# Edits to an antibody Fv designed against the transcriptional regulator ImmR

The surface that the binder covers is mostly helical, with a few loop residues, and mixes charged side chains with aromatic and aliphatic ones. It belongs to ImmR, an HTH-type transcriptional regulator from Lachnospiraceae, of which the sequence below may represent one domain. All structures and effects on binding are a prediction model's estimates, presumably reasonable but not measured.

Target sequence: MGMAVISERLIKAREFIGHNRKSFAEMLNIPYRTITNYENGSREPGSDYILKVADVCGCTTDWLLGLSDNPRSNSSYSAIVVQENDPLLKTLCANYEGLNAEGREKLVDYSDDLIQSNKYKKFVSSGILQEKA

Starting antibody Fv: VH: DVQLQESGPSLVKPSQTLSLTCSVTGDSILFNMWSWIRKFPGNRLEYMGYVTFRGNTSYNPSLKSRISITRDTSKNQYYLDLNSVTTEDTATYYCANTPDQYWGQGTLVTVSA VL: DIVLTQSPATLSVTPGNSVSLSCRASQSVFFDLHWYQQKSHESPRLLIKYTSMRISGIPSRFRGRGRGTRFRLSINSVETEDFGMYFCQQVFDNPYTFGGGTKLEIK

The two are predicted to dock like this:
């Protein structure tokens, strides 16, 4: 029963972003057969696949696992769908909206300074550092 | 229980743009893939394309130069624009949420001078 | 484009008998094939997705099977409400083409 819900929700999640199995397999660099087996319930997906689907498809892991009926946080206003599951980003966006143009420029300058310092970077590797979208 | 309803003109002249609206009630278009499909005289179905909740589109390559599918999430509506129509575009047009099996009742659009 | 060929074009059956409808793809679509029913003056209705996953509310007399290039829709003990057009659709590759349909009619 739980695997049937997960399989159905994996199909829906992929379809939310407009991918068939072929294009989804290519995008994730995962064998088509593996995705098919997860989606038909013949193989149980691991947590890394569930997290990847949630991230790529913009749905919650709770929804994928059948623990919630809501596939998304309440985020219809966001240009990027990461808003409600990152309270620091939510606060930063609210602060940005409350600043005048000069204040917004200072905020952006400070964030640039943090990045250039290397101390606070997510990945420490010059020239090949990748920021996740 | 999701309901879809097509609206728009039933008659369009050649070379003009065919514009249709799909109004969705009972659910939000933010969570599904929203398609346009047409049925020609003679029972031939053609998948035209879709728009996703993120606004991503995919179009039938045979229509790609003429088709646009857009959405307005505040109105829970999505739209079909088909440019430069000819009499060969005469068909019954359906809006559909094909993964979840919800289809509009269809609207016949005739292209003639 | 992937061409789907449905056969027969018309299938006449007496209610109570069983039938099998064929859909053949011009190349492998693996399991990514749907079946629809369309009755006169109605919109298409999805019966089965991904070869064999029956949609909620669809009677168990409808069963799908196949893989690759050959697919069948079986209807055991046809009822009078089952008469109409049946279409297959592949969702493996864009554009998601439909078959030409099989008309199921009373004999």
């Amino acid at each position: 029963m739980g695997m049937a819900v997960i399989s159905e929700r994996l199909i829906k999640a992929r379809e939310f972003i407009g991918h068939n199995r072929k294009s989804f397999a290519e995008m994730l660099n995962i064998p088509y057969r593996t995705i098919t087996n997860y989606e038909n319930g013949s193989r149980e997906p691991g947590s890394d696949y569930i997290l990847k689907v949630a991230d790529v498809c913009g749905c919650t892991t709770d929804w994928l696992l059948g623990l919630s009926d809501n596939p998304r946080s309440n985020s219809s206003y966001s240009a990027i769908v990461v808003q409600e599951n990152d309270p620091l980003l939510k606060t930063l966006c609210a602060n940005y909206e409350g600043l005048n143009a000069e204040g917004r420029e200072k905020l952006v300058d400070y964030s640039d300074d943090l990045i250039q310092s290397n101390k606070y970077k997510k990945f420490v590797s010059s020239g090949i550092l990748q920021e996740k979208a | 229980d999701v309901q879809l309803q097509e609206s728009g003109p039933s008659l369009v002249k050649p070379s003009q743009t065919l514009s249709l609206t799909c109004s969705v009630t009972g659910d939000s278009i933010l969570f599904n893939m929203w398609s346009w499909i047409r049925k020609f005289p003679g029972n031939r179905l053609e998948y035209m394309g879709y728009v996703t909740f993120r606004g991503n589109t995919s179009y039938n390559p045979s229509l790609k130069s003429r088709i646009s599918i857009t959405r307005d999430t505040s109105k829970n509506q999505y739209y079909l624009d088909l440019n430069s129509v000819t009499t060969e575009d005469t068909a019954t047009y359906y809006c559909a949420n094909t993964p979840d099996q919800y289809w509009g009742q269809g609207t016949l659009v005739t292209v003639s001078a | 484009d992937i061409v789907l060929t449905q056969s027969p074009a018309t299938l006449s059956v007496t209610p109570g008998n069983s039938v099998s409808l064929s859909c053949r793809a011009s190349q492998s679509v693996f399991f990514d094939l749907h079946w629809y029913q369309q009755k006169s003056h109605e919109s298409p209705r999805l019966l089965i997705k991904y070869t064999s996953m029956r949609i909620s509310g669809i009677p168990s007399r409808f069963r799908g099977r196949g893989r690759g290039t050959r697919f069948r829709l079986s209807i055991n003990s046809v009822e009078t409400e089952d008469f109409g057009m049946y279409f297959c659709q592949q969702v493996f590759d864009n554009p998601y083409t439909f078959g030409g349909g099989t008309k199921l009619e009373i004999k």

Residues are numbered sequentially along each chain, not by an antibody convention. Each trial is made from, and compared with, the best design so far, called the parent sequence.

Trial 1. The variant with heavy-chain F53S and light-chain D32F is predicted to bind the target worse. The edits remove an aromatic ring from CDR-H2 and replace an acid with one in CDR-L1. Neither the variant nor the starting design is placed reliably on the target, so contacts cannot explain the difference. Both edits are dropped.

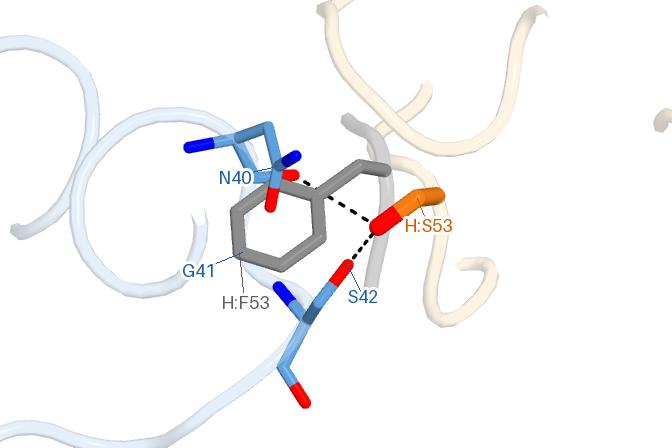
Heavy-chain F53S, with the old binder laid onto the new pose, showing the old side chain in gray, the new one in orange and target Asn40, Gly41 and Ser42 in blue. Here and below, any dashes link polar atoms that lie close in one sampled model; the text goes by what most predictions agree on, which may be fewer bonds.

Trial 2. Heavy-chain Y50H with light-chain Y50G is classified as reducing predicted affinity. Each chain loses a CDR2 tyrosine, a residue able to offer both a broad ring and a hydrogen bond. With the binding geometry still undefined, no particular interaction can be blamed, and the starting design remains the parent sequence.

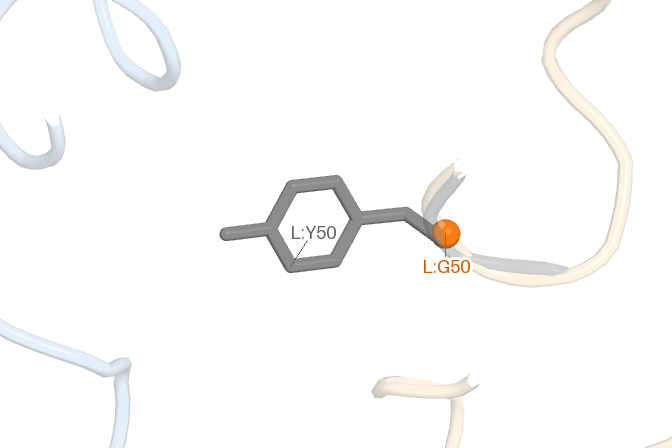
Light-chain Y50G, with the old binder laid onto the new pose and no target residue near enough to draw.

Trial 3. If heavy-chain F53Q and P99L are made, the binder is expected to bind better. A well-defined complex now appears, in which Leu99 of CDR-H3 rests against target Glu15 and Gln53 of CDR-H2 grazes target Phe16 and Ile17. Leucine may give its loop more reach and backbone freedom than proline does, but neither edit is tested alone. Both enter the parent sequence.

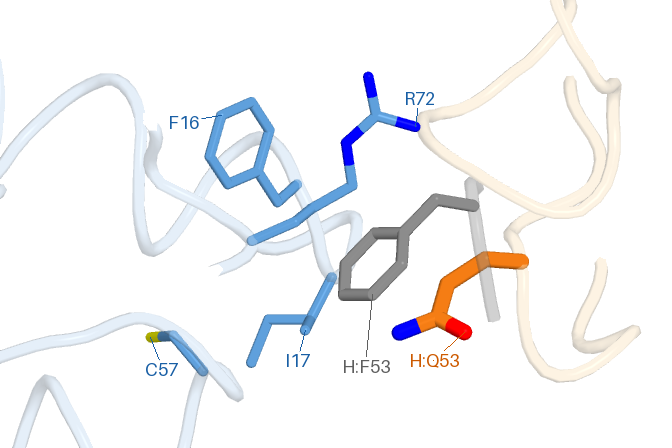
Heavy-chain F53Q with target Phe16, Ile17, Cys57 and Arg72.

Trial 4. The variant with heavy-chain N32D and L99K is predicted to bind far worse. In the parent sequence, Asn32 of CDR-H1 brushes target Phe16 and heavy-chain Leu99 lies against target Glu15; the variant has no dependable placement. Although lysine might seem a natural partner for glutamate, the two new charges may be costly to remove from water. Neither edit is kept.

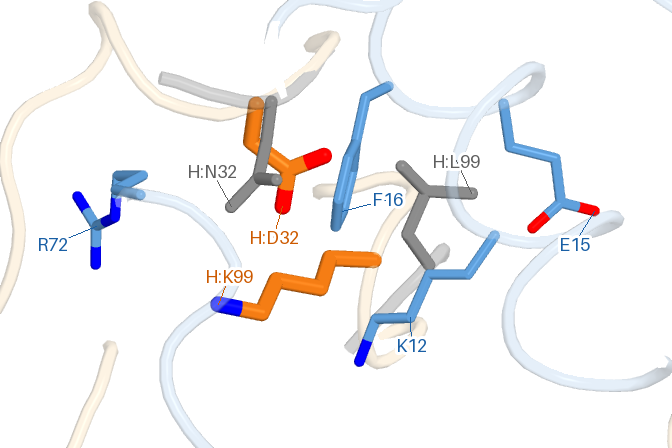
Heavy-chain L99K and N32D, laid onto the earlier design's pose, with target Lys12, Glu15, Phe16 and Arg72.

Trial 5. Heavy-chain N32L with light-chain F30L is classified as strongly reducing predicted affinity. The edits replace a polar amide at the edge of target Phe16 and a CDR-L1 ring that leans on target Tyr32, and the model no longer settles on a complex. Either leucine could be responsible, and both are discarded.

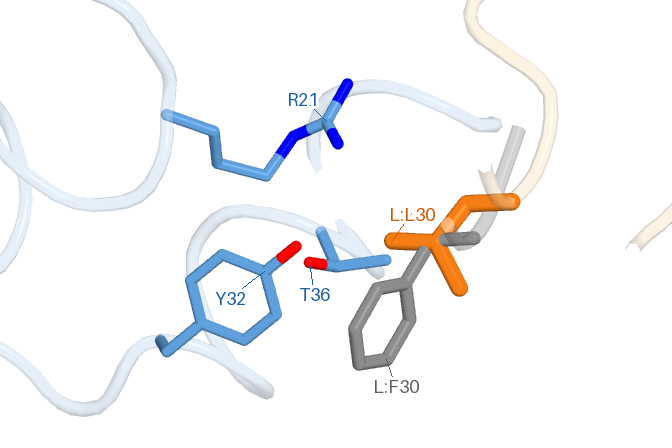
Light-chain F30L with target Arg21, Tyr32 and Thr36.

Trial 6. If light-chain F92W and Y96E are made, binding is expected to be far weaker. Both CDR-L3 residues originally hydrogen-bond to target Asn20, Phe92 through the backbone, and the Phe92 ring also meets target Tyr32. The variant cannot be positioned with certainty. A bulkier ring, a new acid or both may disturb the fit around target Asn20, and the parent sequence stands.

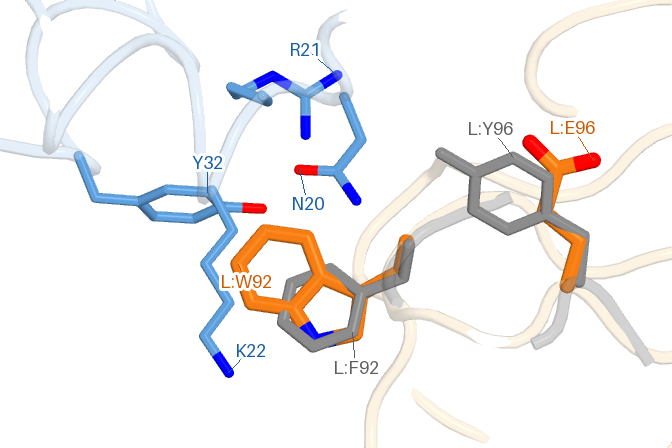
Light-chain F92W and Y96E, laid onto the earlier design's pose, with target Asn20, Arg21, Lys22 and Tyr32.

Trial 7. The heavy-chain M33K variant is predicted to bind far worse. Met33 of CDR-H1 lies against Gly18 in a target loop, whereas the lysine variant yields no trustworthy complex. One inference is that, in this parent sequence, the surroundings do not compensate for a charge in place of a nonpolar contact. The edit is not adopted in this trial.

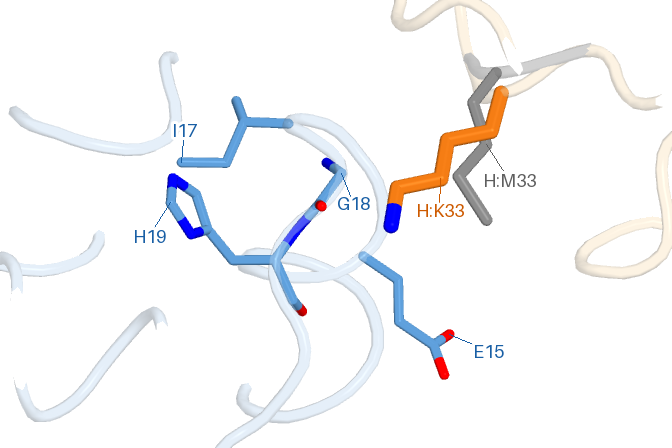
Heavy-chain M33K, laid onto the earlier design's pose, with target Glu15, Ile17, Gly18 and His19.

Trial 8. Light-chain F30R is classified as strongly reducing predicted affinity. It removes the ring that contacts target Tyr32 and leaves the binder's position unresolved. Target Arg21 and Arg33 are nearby, so an added positive charge may be repelled. Phenylalanine is retained.

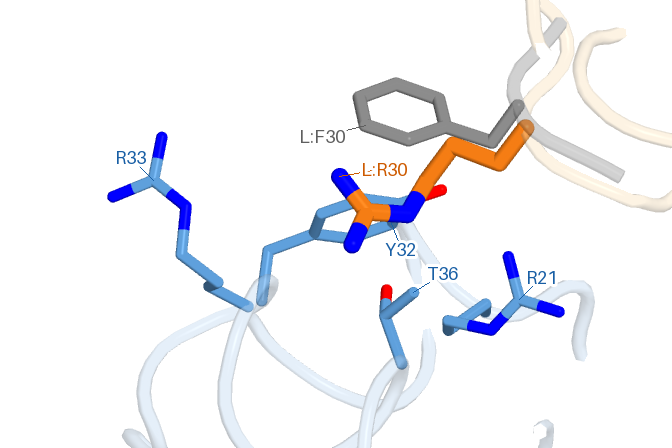
Light-chain F30R, laid onto the earlier design's pose, with target Arg21, Tyr32, Arg33 and Thr36.

Trial 9. If light-chain Y96R is made, the binder is expected to bind far worse. The tyrosine hydrogen-bonds to target Asn20, and with arginine no reliable complex emerges. Together with the glutamate of trial 6, this suggests that the site suits a neutral aromatic residue more than either charge, although only arginine is tested alone. The edit is dropped.

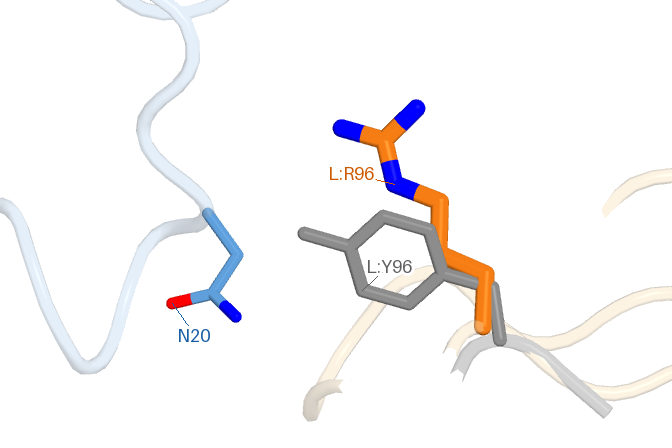
Light-chain Y96R, laid onto the earlier design's pose, with target Asn20.

Trial 10. The light-chain F31E variant is predicted to bind far better. Phe31 of CDR-L1 presses against target Arg21, Glu39 and Asn40, whereas the glutamate only skims target Arg21 and Thr36. The binder shifts: light-chain Asp32 gains a hydrogen bond to target Tyr32, and light-chain Tyr50 and Met53 settle against target Arg21 and Asn40, respectively. Light-chain Lys49 loses its salt bridge to target Glu15. Removing the ring plausibly lets its neighbours seat better, and an acid may suit the nearby target arginine. The edit joins the parent sequence.

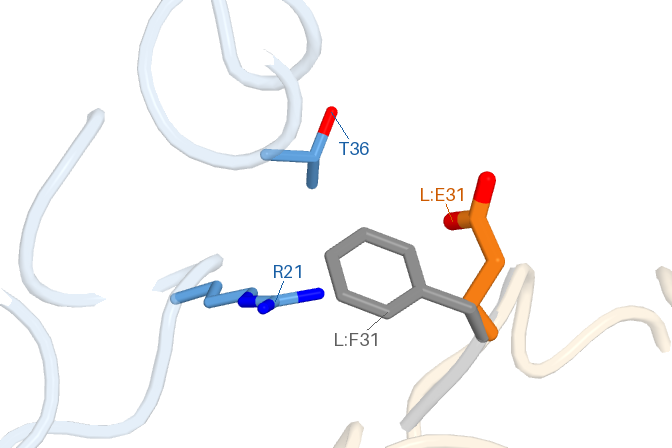
Light-chain F31E, with the old binder laid onto the new pose, beside target Arg21 and Thr36.

Trial 11. Heavy-chain L99I with light-chain Y50R is classified as strongly reducing predicted affinity. Beforehand, the leucine contacts target Lys12, Glu15 and Phe16, while the tyrosine lies against target Ile11 and Arg21 and hydrogen-bonds to target Arg14 and Glu15. The variant's placement is uncertain. Repulsion from the two target arginines is plausible, but isoleucine's branching near the backbone could also spoil the fit. Neither edit is kept.

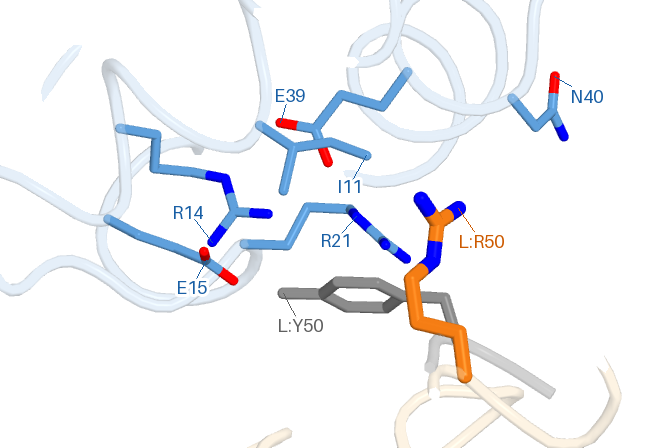
Light-chain Y50R with target Ile11, Arg14, Glu15, Arg21, Glu39 and Asn40.

Trial 12. If light-chain F30A is made, the binder is expected to bind about equally well. Alanine touches target Tyr32 as phenylalanine does, so the ring appears dispensable here. The loss in trial 8 may therefore reflect arginine's charge or length, and that in trial 5 leucine's shape or the accompanying edit, although both trials use an earlier parent sequence. Phenylalanine stays.

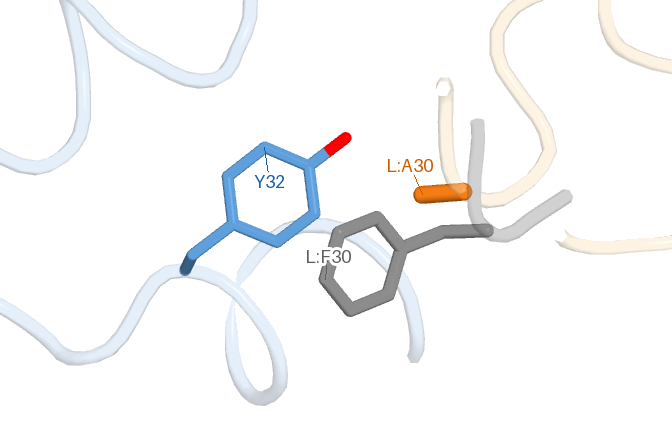
Light-chain F30A with target Tyr32.

Trial 13. The light-chain D93Y variant is predicted to bind worse. Asp93 of CDR-L3 forms a salt bridge with target Lys22, which the tyrosine scarcely contacts. The binder moves, separating light-chain Met53 from target Asn40 and breaking the hydrogen bond from light-chain Tyr96 to target Asn20. The charge pair probably helps hold the loop in register, and aspartate is retained.

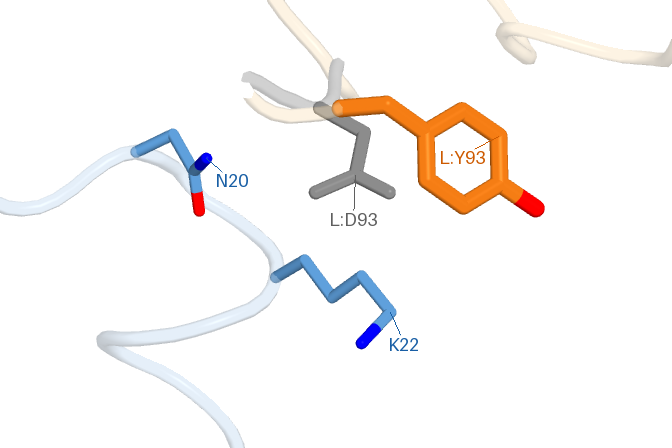
Light-chain D93Y with target Asn20 and Lys22.

Trial 14. Heavy-chain R54Y with light-chain F92R is classified as strongly reducing predicted affinity. Arg54 of CDR-H2 has no consistent partner, whereas the tyrosine reaches target Ile17. Light-chain Arg92 preserves the backbone hydrogen bond to target Asn20 and the contacts with target Lys22 and Tyr32, adding a hydrogen bond to the latter. However, light-chain Met53 and Tyr96 lose their packing against target Asn40 and Asn20, respectively. These contacts do not readily explain so large a loss, though arginine beside target Lys22 may be unfavorable. Both edits are dropped.

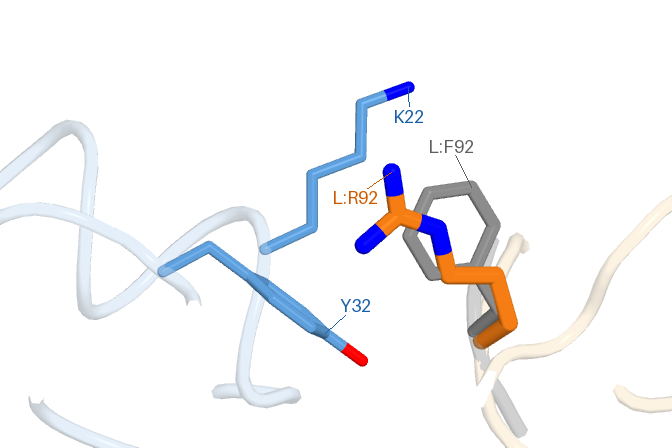
Light-chain F92R with target Lys22 and Tyr32.

Trial 15. If heavy-chain M33K and T52V are made, the binder is expected to bind better. The methionine, by now only glancing off target Glu15, Phe16 and Gly18, gives way to a lysine that forms a salt bridge with Glu15. In CDR-H2, Thr52 contacts target Ile17, while the similarly shaped but nonpolar valine spans target Phe16, Ile17 and Gly18. Light-chain Tyr50 loses its hydrogen bond to target Glu15, and light-chain Met53 leaves target Asn40. The contrast with trial 7 suggests that lysine depends on its context, perhaps the valine or the shift following light-chain F31E. Both edits are carried forward.

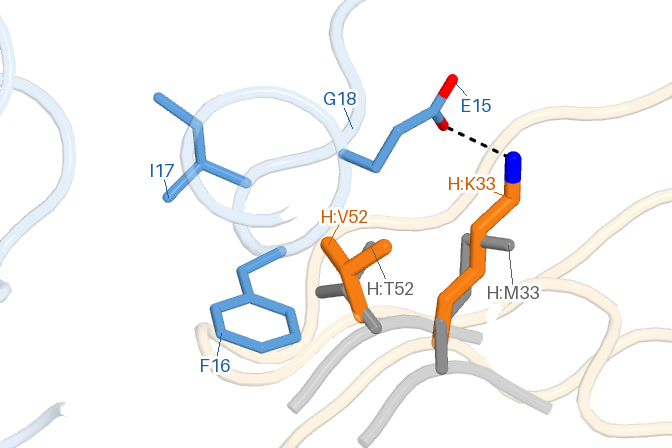
Heavy-chain T52V and M33K with target Glu15, Phe16, Ile17 and Gly18.

Trial 16. The variant with heavy-chain L99G and light-chain V91P is predicted to bind far worse. The leucine covers target Glu15 and Phe16, but glycine hardly reaches Glu15; in CDR-L3, valine and proline alike graze target Asn20. Heavy-chain Lys33 loses its salt bridge, and heavy-chain Val52 leaves target Phe16. Light-chain Lys49 switches its salt bridge from target Glu8 to Glu15, and heavy-chain Gln53 gains a hydrogen bond to target Arg72. Glycine may leave a gap that loosens neighbouring contacts, though proline could also distort its loop. Neither edit is kept.

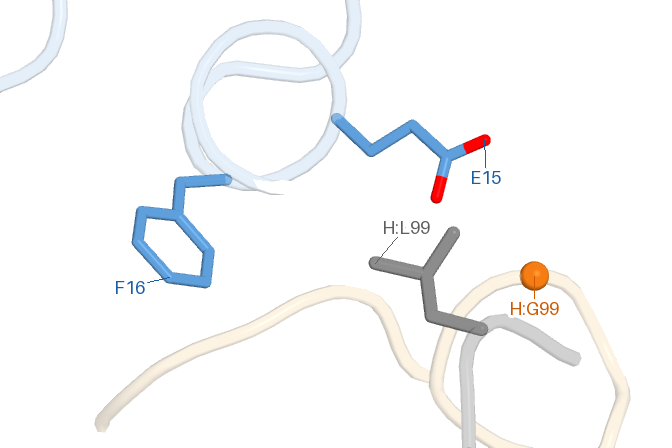
Heavy-chain L99G with target Glu15 and Phe16.

Trial 17. Heavy-chain N32V with light-chain F92L is classified as strongly reducing predicted affinity. Valine makes less contact with target Phe16 than asparagine does, and leucine keeps the interactions with target Asn20 and Lys22 but loses target Tyr32. As the binder shifts, heavy-chain Leu30 meets target Pro71, and heavy-chain Phe31 exchanges target Arg72 for Phe16 and Cys59. Heavy-chain Val52 and Leu99 lose target Gly18 and Phe16, respectively. A poorer fit of either new residue against its aromatic partner may be responsible, and the parent sequence is unchanged.

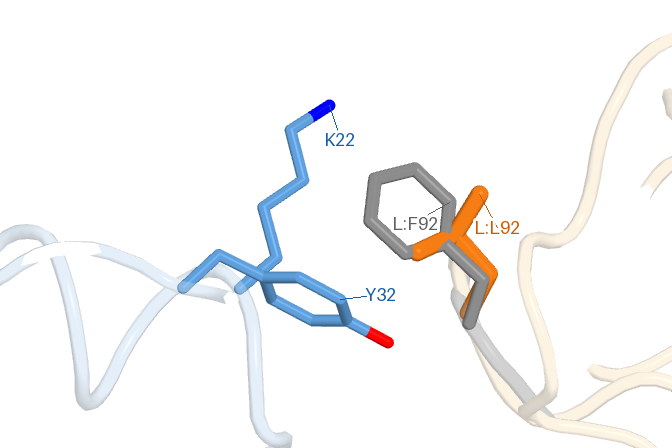
Light-chain F92L with target Lys22 and Tyr32.

The best design is that of trial 15, carrying heavy-chain M33K, T52V, F53Q and P99L and light-chain F31E. Its interface is modelled with confidence, and it is predicted to bind far better than the starting design.

Final sequence: VH: DVQLQESGPSLVKPSQTLSLTCSVTGDSILFNKWSWIRKFPGNRLEYMGYVVQRGNTSYNPSLKSRISITRDTSKNQYYLDLNSVTTEDTATYYCANTLDQYWGQGTLVTVSA VL: DIVLTQSPATLSVTPGNSVSLSCRASQSVFEDLHWYQQKSHESPRLLIKYTSMRISGIPSRFRGRGRGTRFRLSINSVETEDFGMYFCQQVFDNPYTFGGGTKLEIK

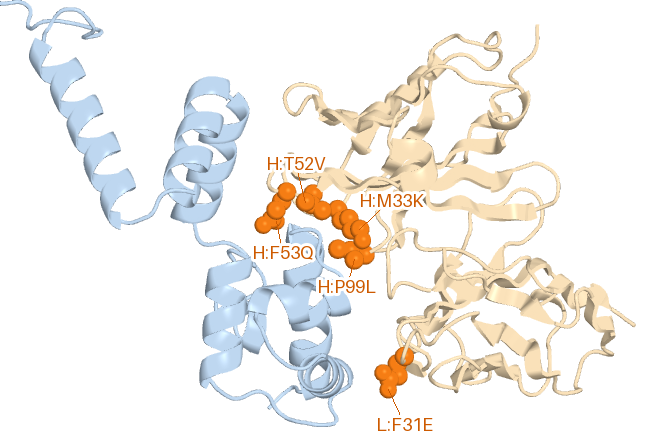
The whole final complex, with the target in pale blue, the binder in pale orange and side chains that differ from the start as orange spheres.

On the heavy chain, the predictions favor close packing over target Glu15 to Gly18, supplied by aliphatic Leu99 and Val52, the small amide of Asn32, and Tyr50, which hydrogen-bonds to the target Gly18 backbone. Heavy-chain Lys33 pairs with target Glu15, but is favored only in the design that also has heavy-chain Val52 and light-chain Glu31. Further modelled contacts are untested by edits: heavy-chain Leu30 and Phe31 lie around target Ile80, while heavy-chain Asp100 and Arg71 pair with target Lys12 and Glu84, respectively.

On the light chain, the predictions favor acids facing the target's basic residues, with Glu31 and Asp32 near target Arg21 and Asp93 at target Lys22. They also favor neutral aromatic residues: light-chain Tyr50 against target Ile11, Arg14 and Arg21, and light-chain Phe92 and Tyr96 around target Asn20. Light-chain position 30 tolerates alanine as well as phenylalanine.

The predictions disfavor arginine at light-chain 30 or 96, phenylalanine at light-chain 31 and tyrosine in place of the acid at light-chain 93. With less certainty, because the edits come in pairs, they also argue against arginine at light-chain 50 or 92 and against replacing heavy-chain Asn32 or Leu99.